Biochemist: The target is endoribonuclease YbeY from a candidate division WOR-3 bacterium.

Target sequence: MLSARRWFQESFTPTKTRGIMGSPNRRNKLQLCIFGTRDRRLKQEISRLLHRLQPVITPRLPPGEINIIFVSNRKITELNRRFLGRNRPTDVLSFPLTQVRTGPGCGWVVGEIYISREQARLQAKAAGIRLHTELLQLVRHGLLHLAGFSHREMNRLP

Starting binder sequence: MTIEEFKALSPEDQKEFLELMKLAMEIFREVVANDDEMSEEEARRLANALLYTALRRFAKKLAQQ

Predicted structure:
């Protein structure tokens, strides 16, 4: 038990710098992988959002990939339950993944953002805004949360 | 994870690991079903992301016990 726990910790614990960190010239190397939607316009809007936020979030994050994954209420509820002990749907979950190398030739994964379209649709309707506007606000929230901003700080940013 | 490493886990931790793998597979299937034009490369990246996320969350959960 303790050896298995230590093995997992050694294999997946973020290192403070084991020589895997990129050079200083690799700042601004945050890239998105977007899954669970076919909406090309939404993907383009999310990419533009990241571009606008890069000066703010890049100094707080290591270089690498940010995964955005659109899922059902059922799956985000299950994620919320298993990882946070909350048995309810939520609109967005963000999980920082402090620099995990995933094997030879794999890039770094900085963090993952799970978004429920179903919950976003309910919230957009209640707020009287377009679904795309609400989805972009959730992505923004997730990105800023990964970068360590508080909710109050987020209200002061672009 | 090797079979040896899995066998070294407690039965409770083995069960939790398998449940996280099942969740990752279920999310993969749901996402692929909602994007029937997903390329093989995109599917591979998604599978890797879900696998490594599940492994990282499992390792973090063990550290927090």
């Amino acid at each position: 038990m303790l050896s298995a726990r230590r093995w997992f910790q050694e294999s997946f614990t973020p290192t403070k710098t084991r020589g895997i960190m990129g050079s200083p010239n690799r700042r601004n190397k945050l890239q998105l992988c977007i899954f669970g939607t076919r909406d090309r316009r939404l993907k383009q809007e999310i990419s533009r959002l990241l571009h606008r936020l890069q000066p703010v979030i890049t100094p707080r994050l290591p270089p690498g990939e940010i995964n955005i994954i659109f899922v059902s209420n059922r799956k985000i509820t299950e994620l919320n339950r298993r990882f946070l002990g909350r048995n309810r749907p939520t609109d967005v979950l963000s999980f920082p993944l402090t620099q995990v190398r995933t094997g030879p030739g794999c890039g770094w994964v900085v963090g993952e953002i799970y978004i429920s379209r179903e919950q976003a649709r309910l919230q957009a309707k209640a707020a009287g805004i377009r679904l795309h506007t609400e989805l972009l606000q959730l992505v923004r929230h997730g990105l800023l949360h990964l970068a360590g901003f508080s909710h109050r700080e987020m209200n002061r940013l672009p | 994870m090797t079979i040896e490493e899995f066998k070294a886990l407690s039965p409770e931790d083995q069960k939790e690991f398998l449940e996280l793998m099942k969740l990752a597979m279920e999310i993969f299937r749901e996402v692929v079903a909602n994007d029937d034009e997903m390329s093989e490369e995109e599917a591979r990246r998604l599978a890797n992301a879900l696998l490594y996320t599940a492994l990282r969350r499992f390792a973090k959960k063990l550290a927090q016990q």

Structural biologist: All the structures and binding effects we discuss are computed predictions, not measurements.

Biochemist: How does L to M at position 62, in the binder's third helix, change binding?

Structural biologist: Predicted binding stays as is. Neither side chain keeps contact with the target, and the starting design remains the incumbent.

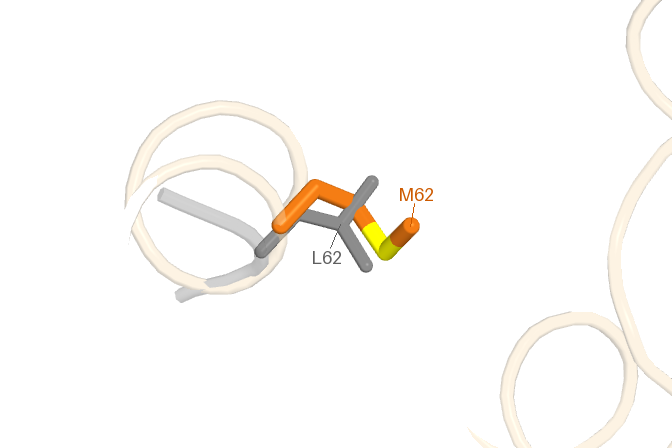
L to M at position 62, with the old side chain gray and the new orange; target residues, blue in other close-ups, are too distant to appear. These views use one predicted model apiece and draw its polar contacts as dashes; the discussion ignores those that don't recur across predictions.

Biochemist: Does Q to R at position 64 lose or gain affinity?

Structural biologist: Neither, by prediction. Both residues sit at the end of that helix without a lasting target partner, so the incumbent stays.

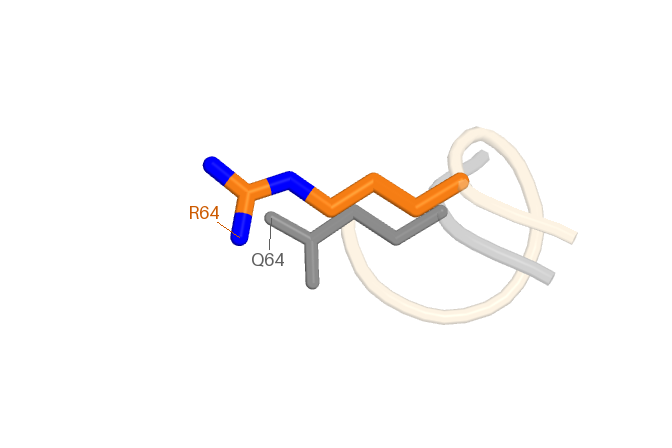
Q to R at position 64, with no target residue near enough to draw.

Biochemist: Will the target be bound less tightly after T to N at position 53?

Structural biologist: No, more tightly in the prediction. This third-helix residue keeps its hydrogen bond to target E112, and asparagine also fits against target L97 and E112. Its longer reach may suit this partly polar, partly greasy spot. Binder D35 also gains a hydrogen bond to the backbone of target G36. This candidate becomes the incumbent.

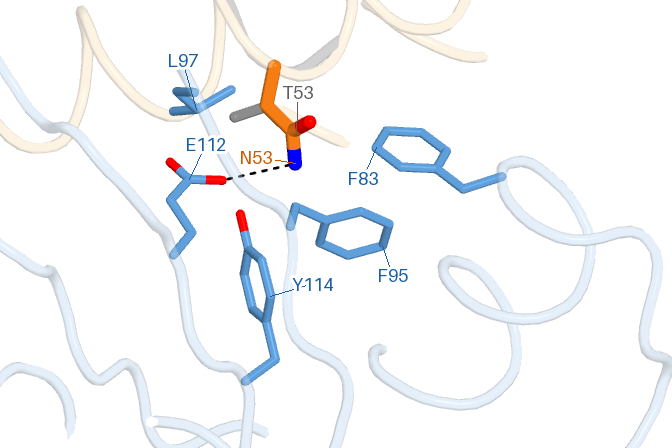
T to N at position 53, with target F95, L97, E112 and Y114.

Biochemist: If we make L to K at position 23, do we lose affinity?

Structural biologist: Yes, predicted affinity falls sharply. The second-helix leucine rests against target E78 and L79. With lysine, the binder cannot be placed reliably, so I can only infer that a charge is unwelcome in that close fit. Leucine stays.

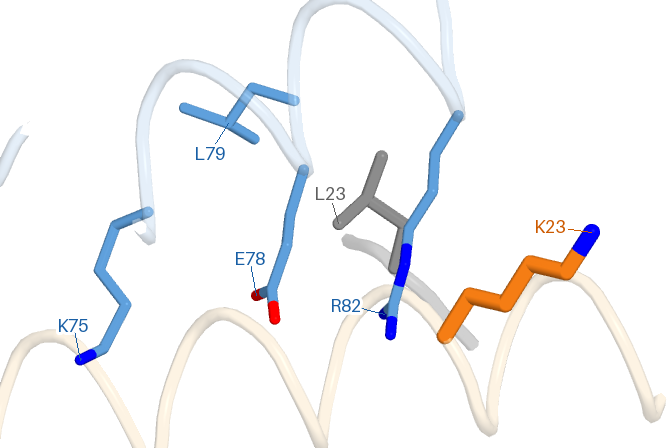
L to K at position 23, with target K75, E78, L79 and R82.

Biochemist: Does the candidate with R to Q at position 56 bind more tightly than the incumbent?

Structural biologist: Yes, it is predicted to, and it takes over. Arginine only grazes target P96 and L97 from the third helix, whereas glutamine lies against L97 and hydrogen-bonds to the backbone of target T98. A shorter, uncharged side chain probably settles there more easily. Elsewhere, binder E26 gains a salt bridge with target K75.

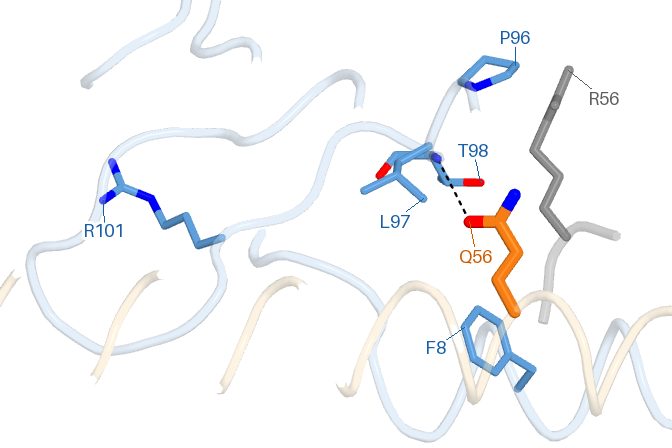
R to Q at position 56, with target P96, L97 and T98.

Biochemist: Does I to E at position 3 hurt binding?

Structural biologist: No, computed binding is essentially unchanged. The first-helix isoleucine has no regular partner, and glutamate merely brushes target R5. The incumbent stands.

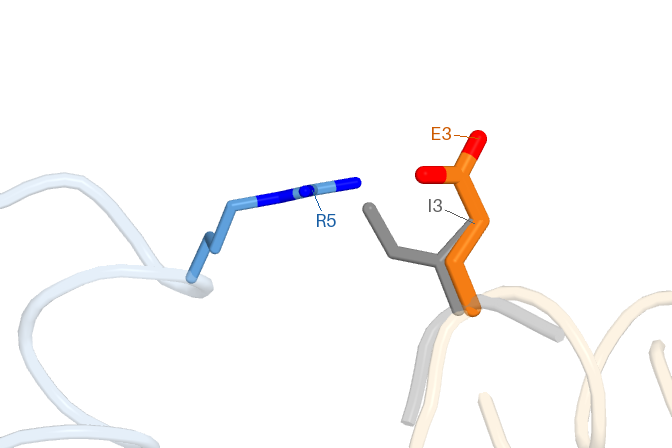
I to E at position 3, with target R5.

Biochemist: What does E to Y at position 30 do to binding?

Structural biologist: It severely erodes predicted binding and is dropped. From the second helix, glutamate hydrogen-bonds to both the backbone and side chain of target S72 and leans on target K75. Tyrosine touches target V71 and S72 without those bonds, and the binder shifts. The ring apparently cannot replace that polar anchor.

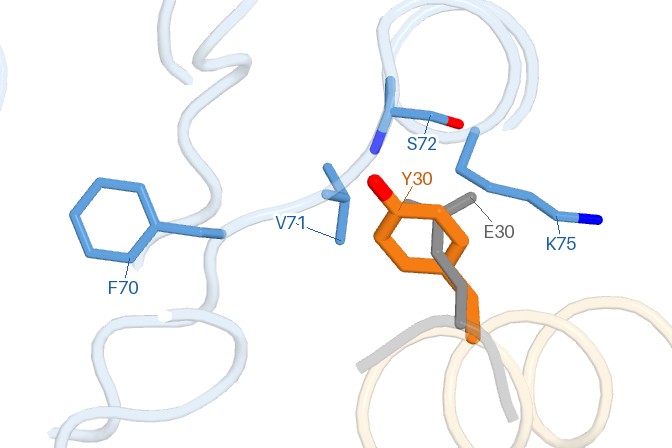
E to Y at position 30, with target F70, V71, S72 and K75.

Biochemist: Is affinity gained or lost with N to R at position 48?

Structural biologist: Neither is expected. Both third-helix residues touch target T102 and hydrogen-bond to its backbone, so arginine seems to do the same job. Asparagine stays.

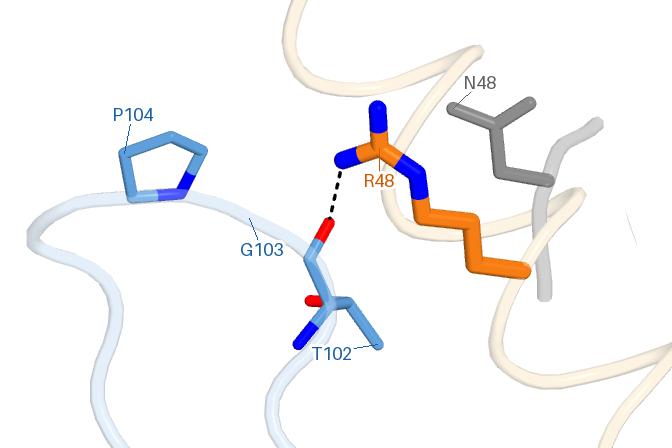
N to R at position 48, with target T102, G103 and P104.

Biochemist: Is the target held less tightly after E to W at position 30?

Structural biologist: Yes, far less tightly in the prediction. Tryptophan spreads over target F70, V71 and S72 but forfeits the hydrogen bonds to S72, while binder I27 loses touch with target K75. As with tyrosine, aromatic surface seems a poor trade for those bonds, and glutamate remains.

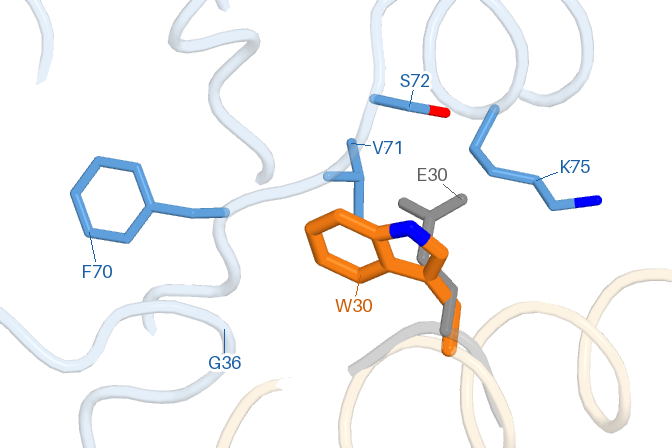
E to W at position 30, with target F70, V71, S72 and K75.

Biochemist: Does D to R at position 35 cost affinity?

Structural biologist: Yes, modelled affinity falls, so the incumbent holds. This loop aspartate hydrogen-bonds to the backbone of target G36. Arginine gives that up and brings positive charge near target K43, which probably repels it.

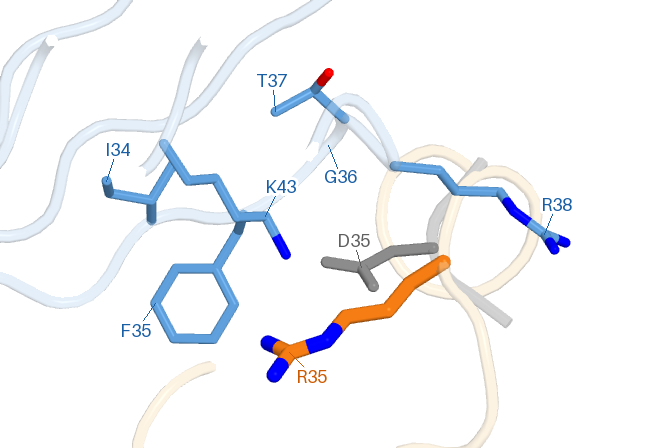
D to R at position 35, with target G36, R38 and K43.

Biochemist: Does N to G at position 34 give tighter binding than the incumbent?

Structural biologist: No, predicted binding is about level, and the replacement is left out. Asparagine, at the end of the second helix, only skims target G36 and R38, and glycine still skims R38. There seems little to lose.

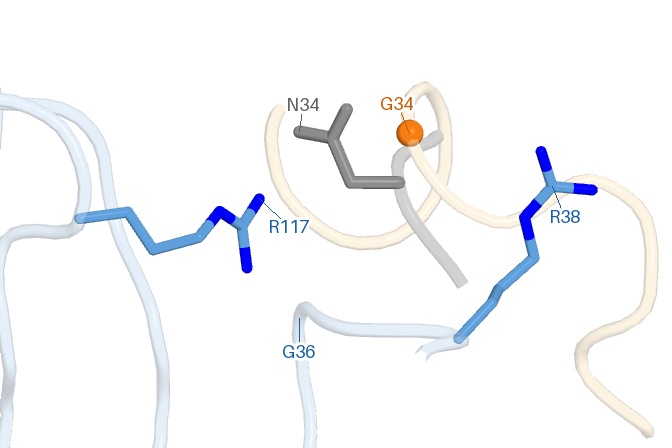
N to G at position 34, with target G36, R38 and R117.

Biochemist: Does R to Q at position 57 harm binding?

Structural biologist: No, it is predicted to help, giving a new incumbent. In the third helix, arginine meets only target F83, while glutamine meets both F83 and F95. A compact, neutral side chain may suit this aromatic patch better. Binder Q56 and A59 also gain contact with target F12, and the backbone of binder A33 hydrogen-bonds to target R38.

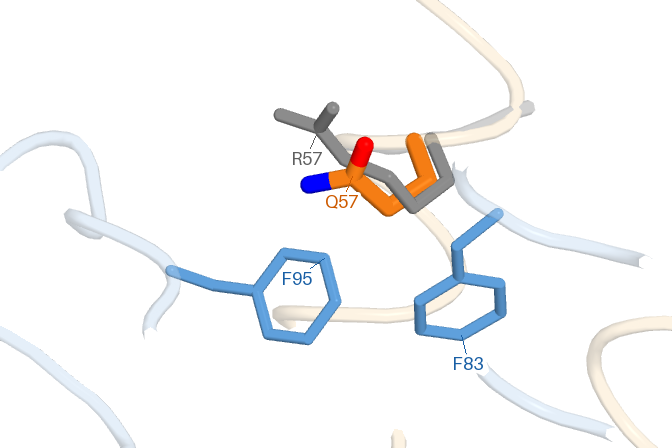
R to Q at position 57, with target F83 and F95.

Biochemist: Briefly, how does R to P at position 45 affect binding?

Structural biologist: It leaves computed binding as is. Proline gives up this third-helix arginine's salt bridge with target E65 and its contact with target C106. New contacts, including binder Y52 against target F12 and L97, may compensate. Arginine is retained.

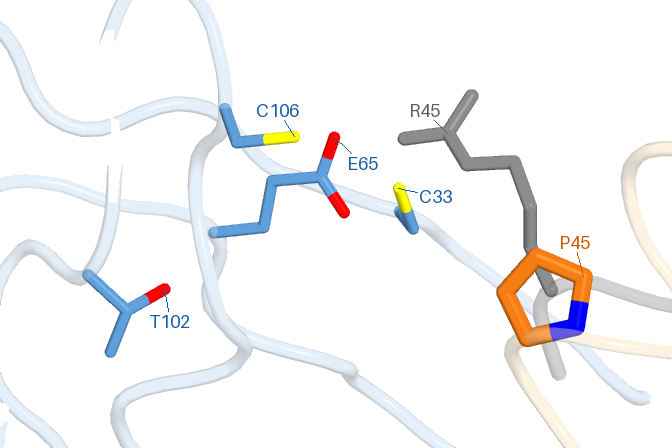
R to P at position 45, with target E65, T102 and C106.

Biochemist: Does Q to V at position 56 raise or lower affinity?

Structural biologist: Neither, as modelled, so glutamine stays. Valine keeps the contacts with target F12 and L97 but loses the hydrogen bonds to target P96 and T98. That suggests a snug, uncharged side chain matters more here than those bonds.

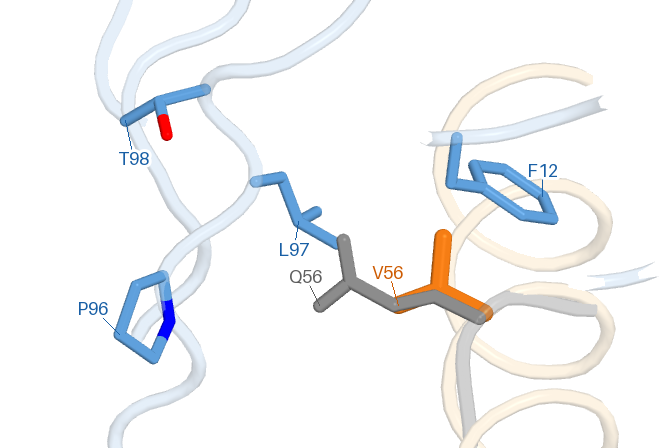
Q to V at position 56, with target F12, P96, L97 and T98.

Biochemist: Will binding be looser after F to R at position 58?

Structural biologist: Yes, much looser by prediction, and the candidate is discarded. Neither residue consistently touches the target in this comparison, so direct contacts don't explain it. The binder moves, and its Q56 loses target F12 and P96. Perhaps phenylalanine supports the third helix within the binder's own fold.

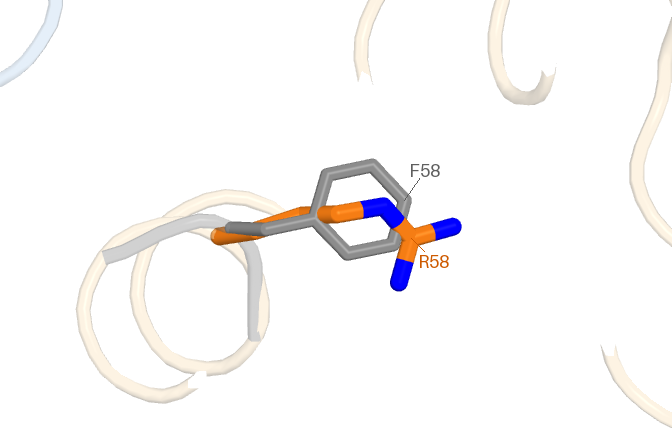
F to R at position 58, with no target residue close enough to show.

Biochemist: With L to M at position 50, do we lose affinity?

Structural biologist: No, we gain predicted affinity, and this becomes the incumbent. Both third-helix residues lie against target Y114, but with methionine the backbone also hydrogen-bonds to target E112. Binder L23, V31 and A49 pick up target F83, I69 and V109, respectively, though binder N53 loses a hydrogen bond to Y114. The flexible side chain may let the helices seat better.

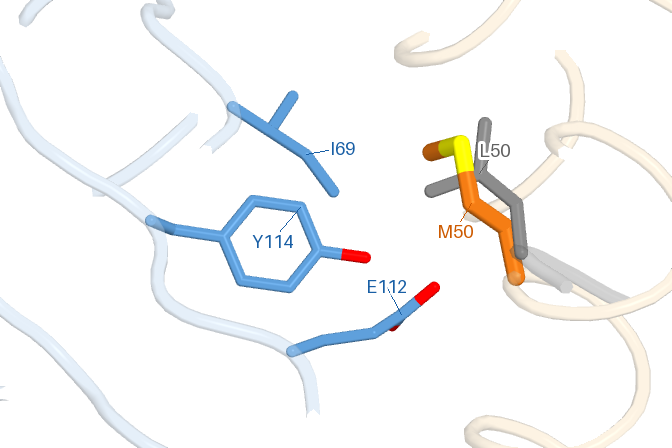
L to M at position 50, with target I69, E112 and Y114.

Biochemist: On this incumbent, does I to E at position 3 tighten binding?

Structural biologist: No, expected binding is again essentially unchanged. Neither residue holds on to the target, and isoleucine stays.

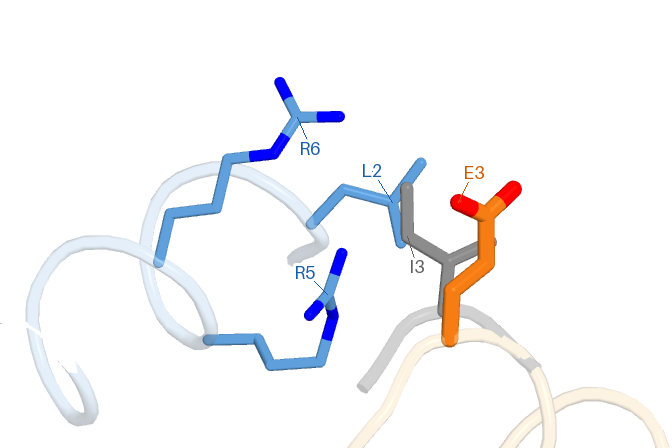
I to E at position 3, with target L2, R5 and R6.

Biochemist: Does A to S at position 49 hurt binding?

Structural biologist: No, predicted binding is much the same. Alanine, in the third helix, sits against target V109, whereas serine hydrogen-bonds to target N67 and E112. Those bonds may only repay the cost of taking a hydroxyl out of water. Alanine is kept.

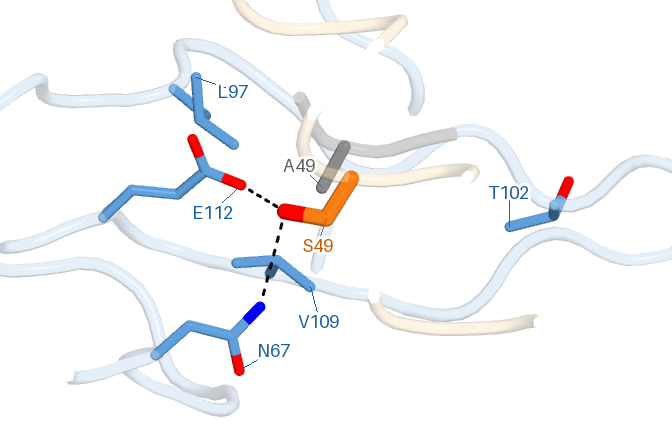
A to S at position 49, with target N67, V109 and E112.

Biochemist: Which design is best overall?

Structural biologist: The one combining L to M at position 50, T to N at position 53, and R to Q at positions 56 and 57. It is predicted to bind far better than the start, with a confidently modelled interface.

Final sequence: MTIEEFKALSPEDQKEFLELMKLAMEIFREVVANDDEMSEEEARRLANAMLYNALQQFAKKLAQQ

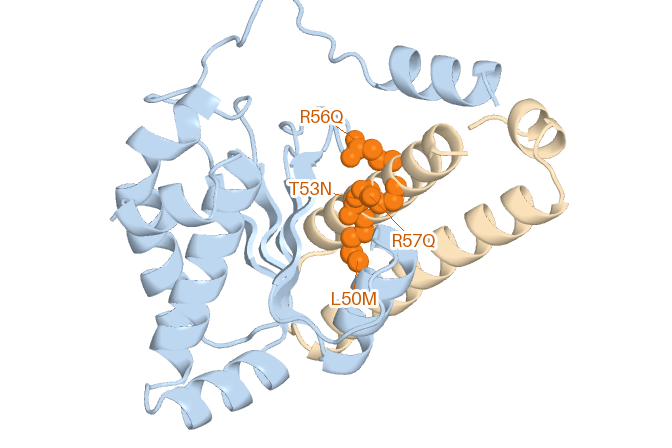
The final complex, with the target pale blue, the binder pale orange and the changed side chains as orange spheres.

Biochemist: What does this target want from a binder?

Structural biologist: The predictions favor uncharged side chains along the middle of the third helix. That means flexible M50 against target Y114, N53 hydrogen-bonding to target E112, glutamine or valine at position 56 beside target L97, and Q57 against target F83 and F95. On the second helix and following loop, they favor hydrophobic L23 by target L79, E30 bonded to target S72, and D35 bonded to the backbone of target G36.

They argue against lysine at binder position 23, large aromatics at 30, and arginine at 35, 56, 57 or 58. Binder positions 3, 34, 45, 48, 49, 62 and 64 tolerate the replacements tried, with no predicted gain.